Biochemist: The target is a DUF1917 domain-containing protein from the Rhizobium/Agrobacterium group: MRLWHPTLSKTDFRSGVRDSDEASTGKWIVTIKLPDIGKVWEEIEDAAVEGRLAAVKKSTLLMRQKIGHDLVCIYCARSDQETVADCLAVLRDLGVEGDLFYKSDRATDENRDDHLYRSSDFEVVMKLGC

The starting antibody Fv, numbered sequentially along each chain, is: VH: EVQLVQSGAEVKKPGSSVKVSCKASGGRFRSRRISWVRQAPGQGLEWMGAILISNGVTNYAQKFQGRVTITADESTSTAYMELSSLRSEDTAVYYCARFEFGPTKDHYWGQGTLVTVSS VL: NFMLTQPHSVSESPGKTVTISCTRSSGNIRIRKVQWYQQRPGSAPTTVIYEDSKRPSGVPDRFSGSIDSSSNSASLTISGLKTEDEADYYCQSSDYSLLAVVFGGGTKLTVL

Backbone model:
Amino acid sequence: MRLWHPTLSKTDFRSGVRDSDEASTGKWIVTIKLPDIGKVWEEIEDAAVEGRLAAVKKSTLLMRQKIGHDLVCIYCARSDQETVADCLAVLRDLGVEGDLFYKSDRATDENRDDHLYRSSDFEVVMKLGC
Amino acid sequence: EVQLVQSGAEVKKPGSSVKVSCKASGGRFRSRRISWVRQAPGQGLEWMGAILISNGVTNYAQKFQGRVTITADESTSTAYMELSSLRSEDTAVYYCARFEFGPTKDHYWGQGTLVTVSS
Amino acid sequence: NFMLTQPHSVSESPGKTVTISCTRSSGNIRIRKVQWYQQRPGSAPTTVIYEDSKRPSGVPDRFSGSIDSSSNSASLTISGLKTEDEADYYCQSSDYSLLAVVFGGGTKLTVL
């Protein structure tokens, strides 16, 4: 039995582990609590079909039963700051809220629990010395 | 493919309100955020605020907080901007526009709506 | 939040090249995409550059955009100037933390 539905993308997206975390593919991990999954997922799905997001996948009912919520992975073709920030901005355009965590596929492949980024790394208010 | 068509010009008295409409048409592309931008005669572009249509969340520029209300009707694909307590310095062309924070080629402007505030 | 600073005006002769700068006061300009709009008198703005350097369909390739990370600025370059290029030009970027759109003050291009 599968914990994830098949990955959806406009093109043939493939996860790739490369020489560094930043060069590897990776994903924003979005936690969606019941009952909101349907509406939020439709917006994310449409963005993937239109190519605004490289690829997406969502957790199955089995996963929901094990962890008590739904997960959505939003993939990036690279894990450098510019690419990851662009993807986060699209998620905010879709109405995805809350603290988000980004994990490289290299970290996943190596069974590491570390997150390369948090959404706050890109969204912290910059103070002006005025 | 996406077109933003605004309501016609208006002449208003000081102290009154104006409500400008912006209808989106064409294509299946989702417009998720509609902004309102104004331009006083001889002046630059000034962002007033925006609405995220999918959830109705609004963000307003501080200058207009308390005087501007942005709404949308998804069933008619129409956004609205209402500016209250009008003054002569509110005389401007008001544009609706589609701006997104993420990468997109969908940066479309409405034709503009002239609002004249005079006694 | 931040400001985008443009020169007030620039002028150049037909056939020549002009560059209009747009300097971001804080935050890394490369993290947020820059758009450029052209506005002729009496008309709505139109997009000439999006995502830093991309042209919409129908915009001549003599319009180009670039980013200079060292000065935290964007530039619009118009080569082979024509009299029809005489217009106001605005850069635009986003304030990610406030979910707001920020415009530069605008640059009046005169083609002499």

Structural biologist: All the structures and binding effects here are computed predictions, not laboratory measurements.

Biochemist: What happens with heavy-chain L52H and G102S plus light-chain S97V?

Structural biologist: Computed binding goes down, so the start remains the running best. Originally, heavy-chain Gly102 makes a backbone hydrogen bond to target Asp93, heavy-chain Leu52 grazes target Asp93 and Gly95, and light-chain Ser97 rests against target Glu123. The variant cannot be placed reliably. Added bulk may crowd these sites, but no single edit can be blamed.

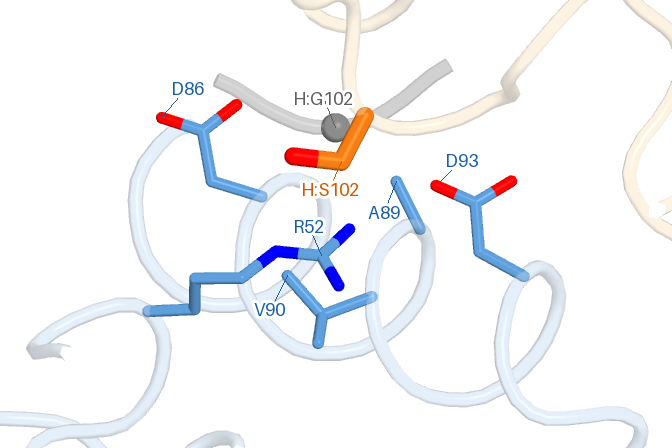
Heavy-chain G102S, old side chain gray and new orange, with target Arg52, Asp86, Ala89, Val90 and Asp93 in blue. These views use one predicted model apiece and draw its polar contacts as dashes; the text follows the consensus of the predictions, so the two can differ.

Biochemist: What about heavy-chain F101I and D106R with light-chain R32G?

Structural biologist: Computed binding goes up sharply, and all three edits carry forward. Heavy-chain Ile101 keeps phenylalanine's packing and backbone hydrogen bond with target Asp93, adding a backbone bond to target Arg52. Heavy-chain Arg106 forms a salt bridge with target Glu50, where aspartate had no stable partner. The light-chain edit removes a glancing contact with target Phe122.

Elsewhere, light-chain Tyr96 trades target Leu88 and Arg92 for Ala85 and Asp86, and heavy-chain Arg28 releases target Glu50. The edits arrive together, so none earns the credit alone.

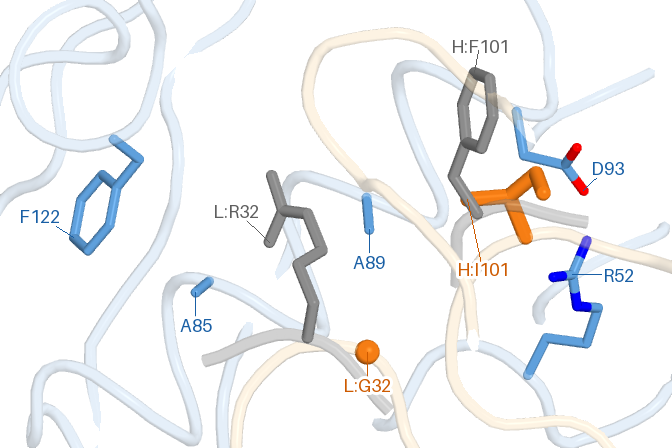
Heavy-chain F101I and light-chain R32G, with target Arg52, Ala85, Ala89, Asp93 and Phe122.

Biochemist: How does light-chain K33R compare with that running best?

Structural biologist: Computed binding is about the same, and lysine stays. It pairs with target Glu82 and Asp86, whereas arginine pairs only with Asp86. Keeping a positive charge beside this acidic patch may be enough.

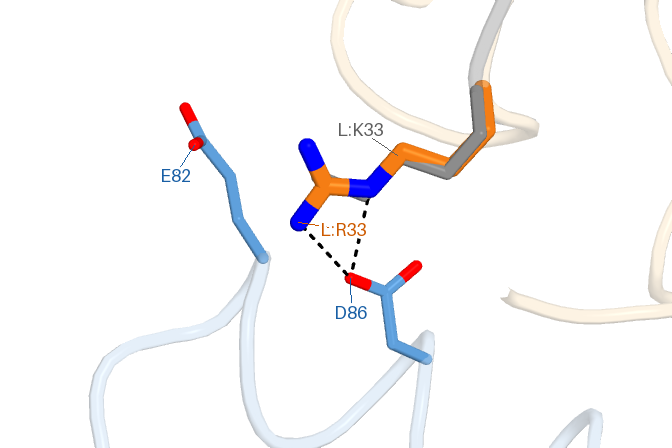
Light-chain K33R, with target Glu82 and Asp86.

Biochemist: And reversing a charge with heavy-chain R106E?

Structural biologist: There is little change in computed binding, so arginine is retained. Glutamate loses the packing and salt bridge with target Glu50 and finds no lasting replacement. That bridge therefore looks dispensable, and probably does not explain the earlier gain by itself.

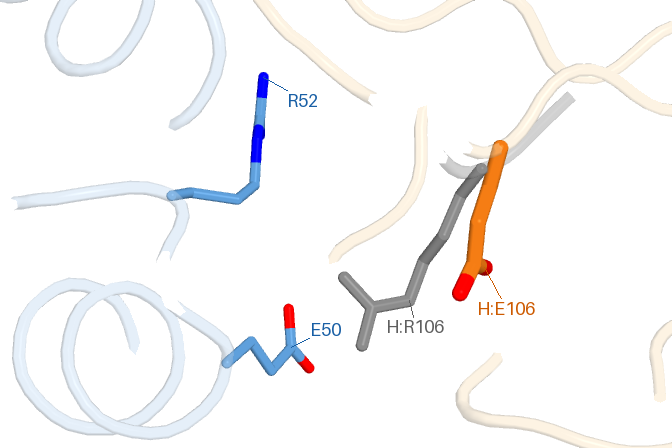
Heavy-chain R106E, with target Glu50 and Arg52.

Biochemist: What does heavy-chain R30N do?

Structural biologist: It sends computed binding far down. In the running best, this arginine forms a salt bridge with target Glu42 and leans on Glu43, although the target's positive Lys39 is close. Asparagine holds no stable contact, and the pose shifts, separating light-chain Ile31 from target Glu82 and light-chain Ser97 from target Glu123. The long, positive side chain may help orient the whole antibody.

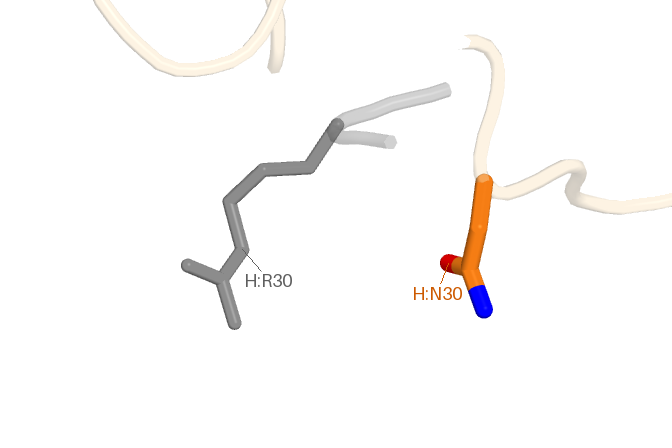
Heavy-chain R30N, with the earlier binder laid onto the new pose.

Biochemist: Suppose heavy-chain R28D and P103H come with light-chain Y96H?

Structural biologist: Computed binding goes down steeply. Beforehand, heavy-chain Arg28 pairs with target Glu43 and Asp46, and heavy-chain Pro103 sits against target Asp86. Light-chain Tyr96 lies along the target's helical Ala85, Asp86 and Ala89, hydrogen bonding to Asp86. The variant has no dependable pose, so charge repulsion from aspartate and poorer fit from the histidines are only possibilities.

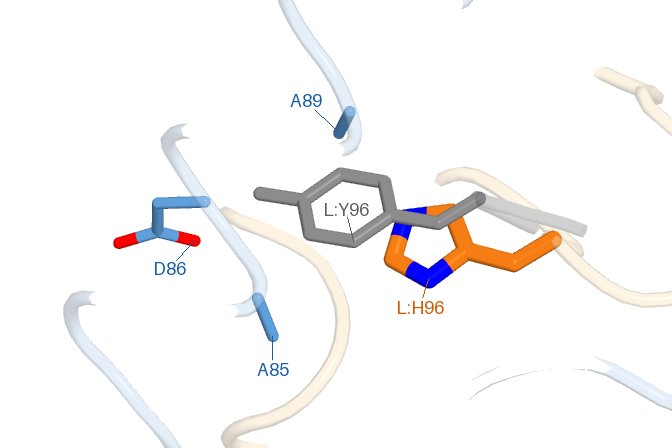
Light-chain Y96H laid onto the earlier pose, with target Ala85, Asp86 and Ala89.

Biochemist: How does light-chain S97G fare?

Structural biologist: Down goes computed binding, by a large margin. Serine contacts target Glu123, while the glycine variant has no trustworthy placement. Removing the side chain may cost that contact and loosen the loop that also carries light-chain Tyr96.

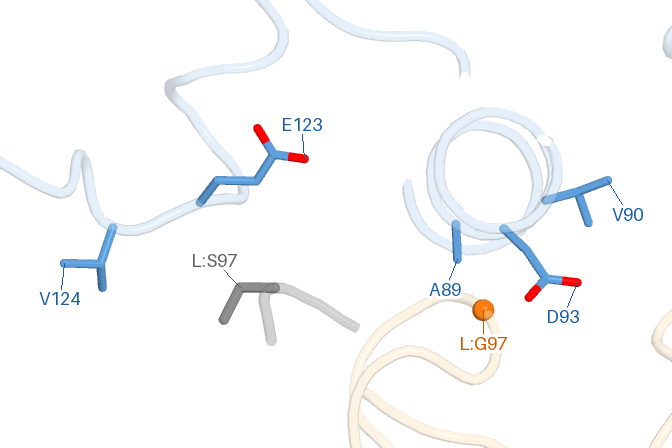
Light-chain S97G laid onto the earlier pose, with target Ala89, Val90, Asp93, Glu123 and Val124.

Biochemist: And light-chain Y96E?

Structural biologist: This edit alone takes computed binding a long way down, leaving the pose uncertain. Tyrosine offers a broad ring to target Ala85 and Ala89 and a hydrogen bond to Asp86. Glutamate probably sacrifices that packing while bringing negative charge to an acidic helix.

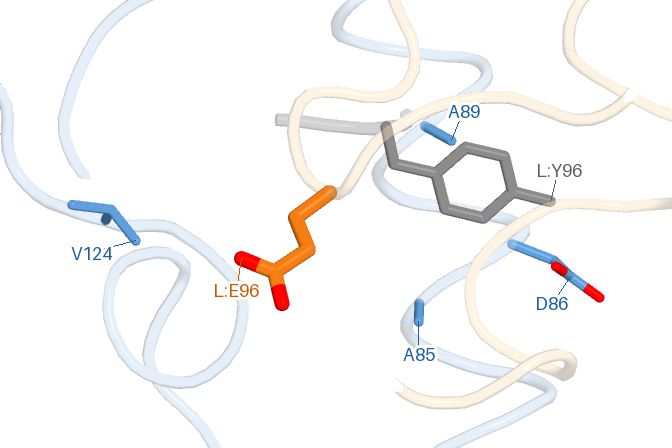
Light-chain Y96E laid onto the earlier pose, with target Ala85, Asp86, Ala89 and Val124.

Biochemist: What follows from heavy-chain H107N?

Structural biologist: Computed binding holds roughly level, and histidine stays. Neither residue at this position in the third heavy-chain loop engages the target consistently, which fits the result.

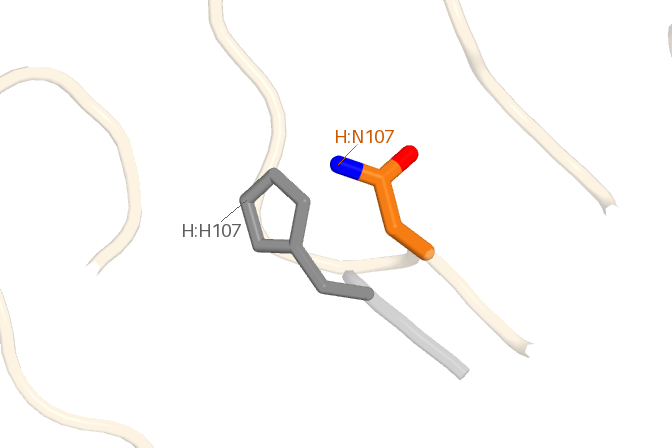
A close-up of heavy-chain H107N.

Biochemist: What about heavy-chain R33A, I101R and R106N together?

Structural biologist: Computed binding goes down heavily, with no reliable pose. In the running best, heavy-chain Arg33 grips target Asp93 through packing, a salt bridge and a hydrogen bond to its backbone. Alanine cannot supply those polar contacts, and arginine replacing heavy-chain Ile101 might repel target Arg52. Heavy-chain Arg106's bridge to target Glu50 is also forfeited, though its loss is tolerated in R106E.

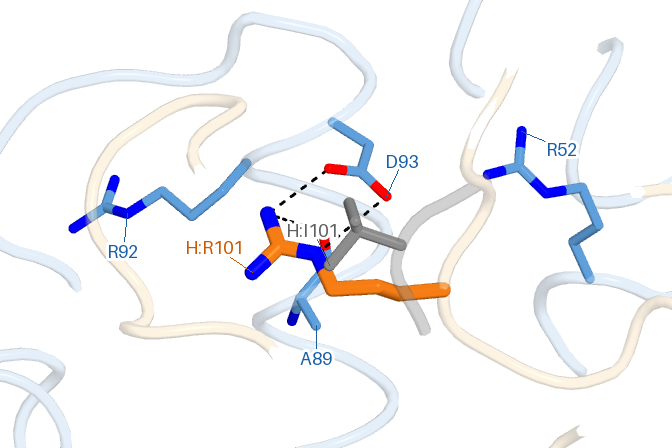
Heavy-chain I101R, with target Arg52, Ala89, Arg92 and Asp93.

Biochemist: And the variant with heavy-chain R33K, E100D and I101K?

Structural biologist: Again computed binding goes far down. Before the edits, heavy-chain Arg33 holds target Asp93, heavy-chain Glu100 pairs with target Arg52, and heavy-chain Ile101 contacts both. The new contacts are unclear. R33K and E100D preserve charge but shorten reach, while I101K adds charge at a hydrophobic position; any of these could be responsible.

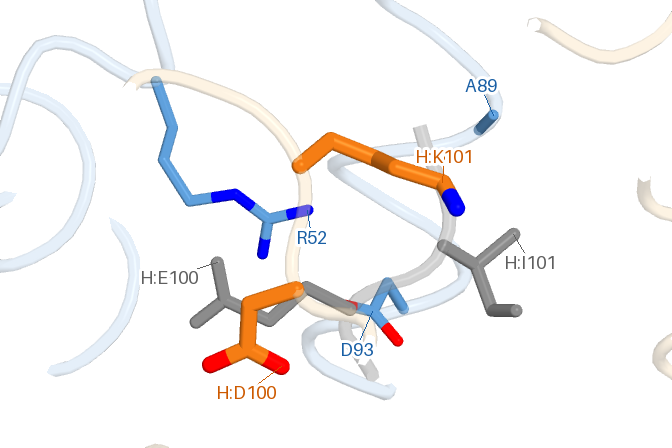
Heavy-chain I101K and E100D laid onto the earlier pose, with target Arg52, Ala89 and Asp93.

Biochemist: How about heavy-chain S31T, N55T and E100R?

Structural biologist: Computed binding hardly moves, so the running best stands. Heavy-chain residue 31 still brushes target Glu43, and heavy-chain residue 55 loses a faint contact with target Gly95. Heavy-chain Arg100 gives up glutamate's salt bridge to target Arg52 and pairs with target Glu50, while staying against the positive Arg52. The new attraction may offset that repulsion.

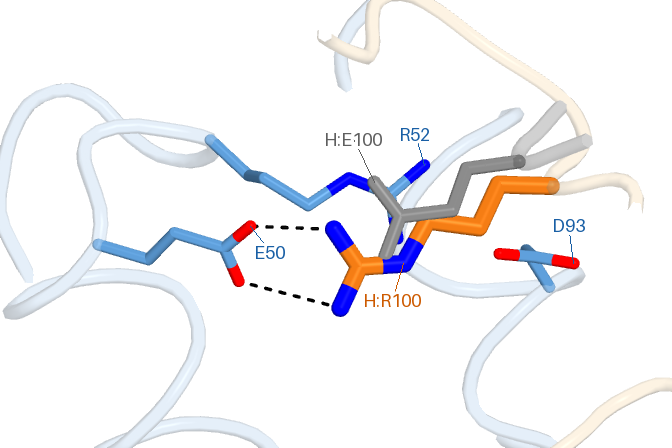
Heavy-chain E100R, with target Glu50, Arg52 and Asp93.

Biochemist: What comes of heavy-chain R33A and R98S with light-chain L99F?

Structural biologist: Computed binding goes down greatly, and no convincing pose emerges. The edits replace heavy-chain Arg33 on target Asp93, light-chain Leu99 against target Arg92, and heavy-chain Arg98, which has no regular target partner. Every variant altering heavy-chain Arg33 fares badly, suggesting it matters, but none isolates it.

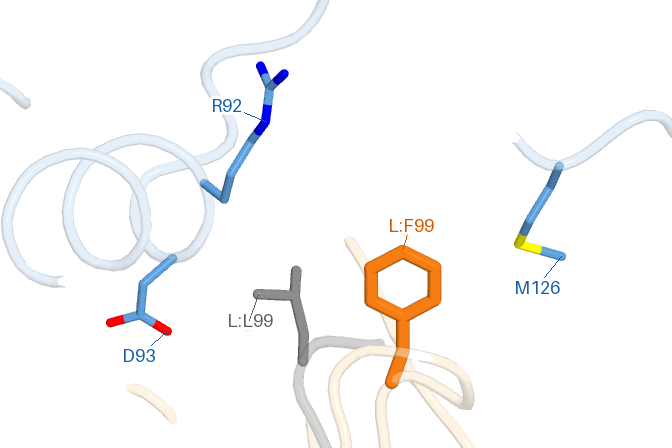
Light-chain L99F laid onto the earlier pose, with target Arg92, Asp93 and Met126.

Biochemist: And heavy-chain F99L?

Structural biologist: Computed binding goes up, making this the running best. Neither phenylalanine nor leucine makes a persistent target contact, so direct contacts do not explain the gain. The smaller side chain might let the third heavy-chain loop settle differently.

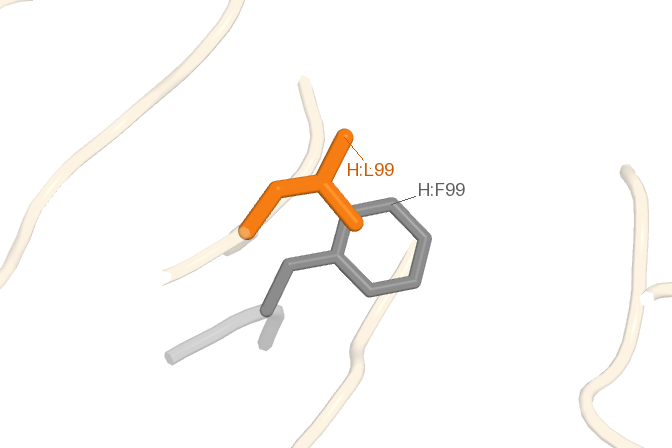
A close-up of heavy-chain F99L.

Biochemist: Which design is best overall?

Structural biologist: The one carrying heavy-chain F99L, F101I and D106R with light-chain R32G, whose computed binding is far above the start's and whose interface is confidently predicted: VH: EVQLVQSGAEVKKPGSSVKVSCKASGGRFRSRRISWVRQAPGQGLEWMGAILISNGVTNYAQKFQGRVTITADESTSTAYMELSSLRSEDTAVYYCARLEIGPTKRHYWGQGTLVTVSS VL: NFMLTQPHSVSESPGKTVTISCTRSSGNIRIGKVQWYQQRPGSAPTTVIYEDSKRPSGVPDRFSGSIDSSSNSASLTISGLKTEDEADYYCQSSDYSLLAVVFGGGTKLTVL

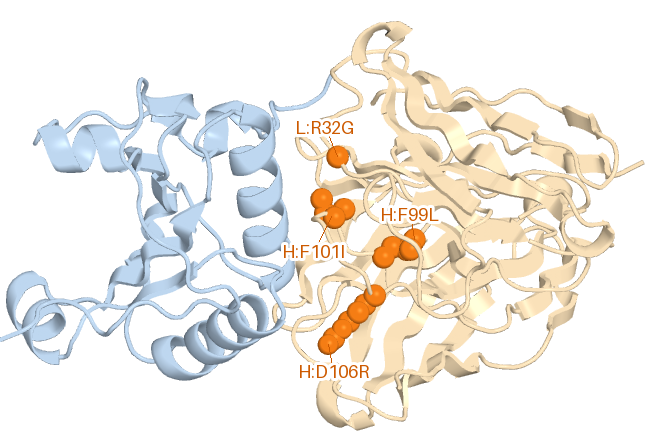
The whole final complex, target pale blue and binder pale orange, with side chains differing from the start as orange spheres.

Biochemist: So what does this target want from a binder?

Structural biologist: The predictions favor positive side chains facing its acidic helices: heavy-chain Arg33 at target Asp93, heavy-chain Arg28 at target Asp46, and lysine or arginine at light-chain 33 near target Asp86. They also favor arginine over asparagine at heavy-chain 30, although its contacts do not persist in the final model.

Around target Asp93, the preferred design uses backbone hydrogen bonds from heavy-chain Ile101 and Gly102, with leucine at heavy-chain 99 in the same loop. On the light chain, it places aromatic Tyr96 across target Ala85, Asp86 and Ala89, small polar Ser97 beside target Glu123 and Val124, and hydrophobic Leu99 against target Arg92.

Heavy-chain 100, 106 and 107 appear more tolerant. The predictions argue most directly against glutamate at light-chain 96, glycine at light-chain 97 and asparagine at heavy-chain 30. Less certainly, because the evidence comes from combined edits, they discourage replacing heavy-chain Arg33 or putting positive charge at heavy-chain 101.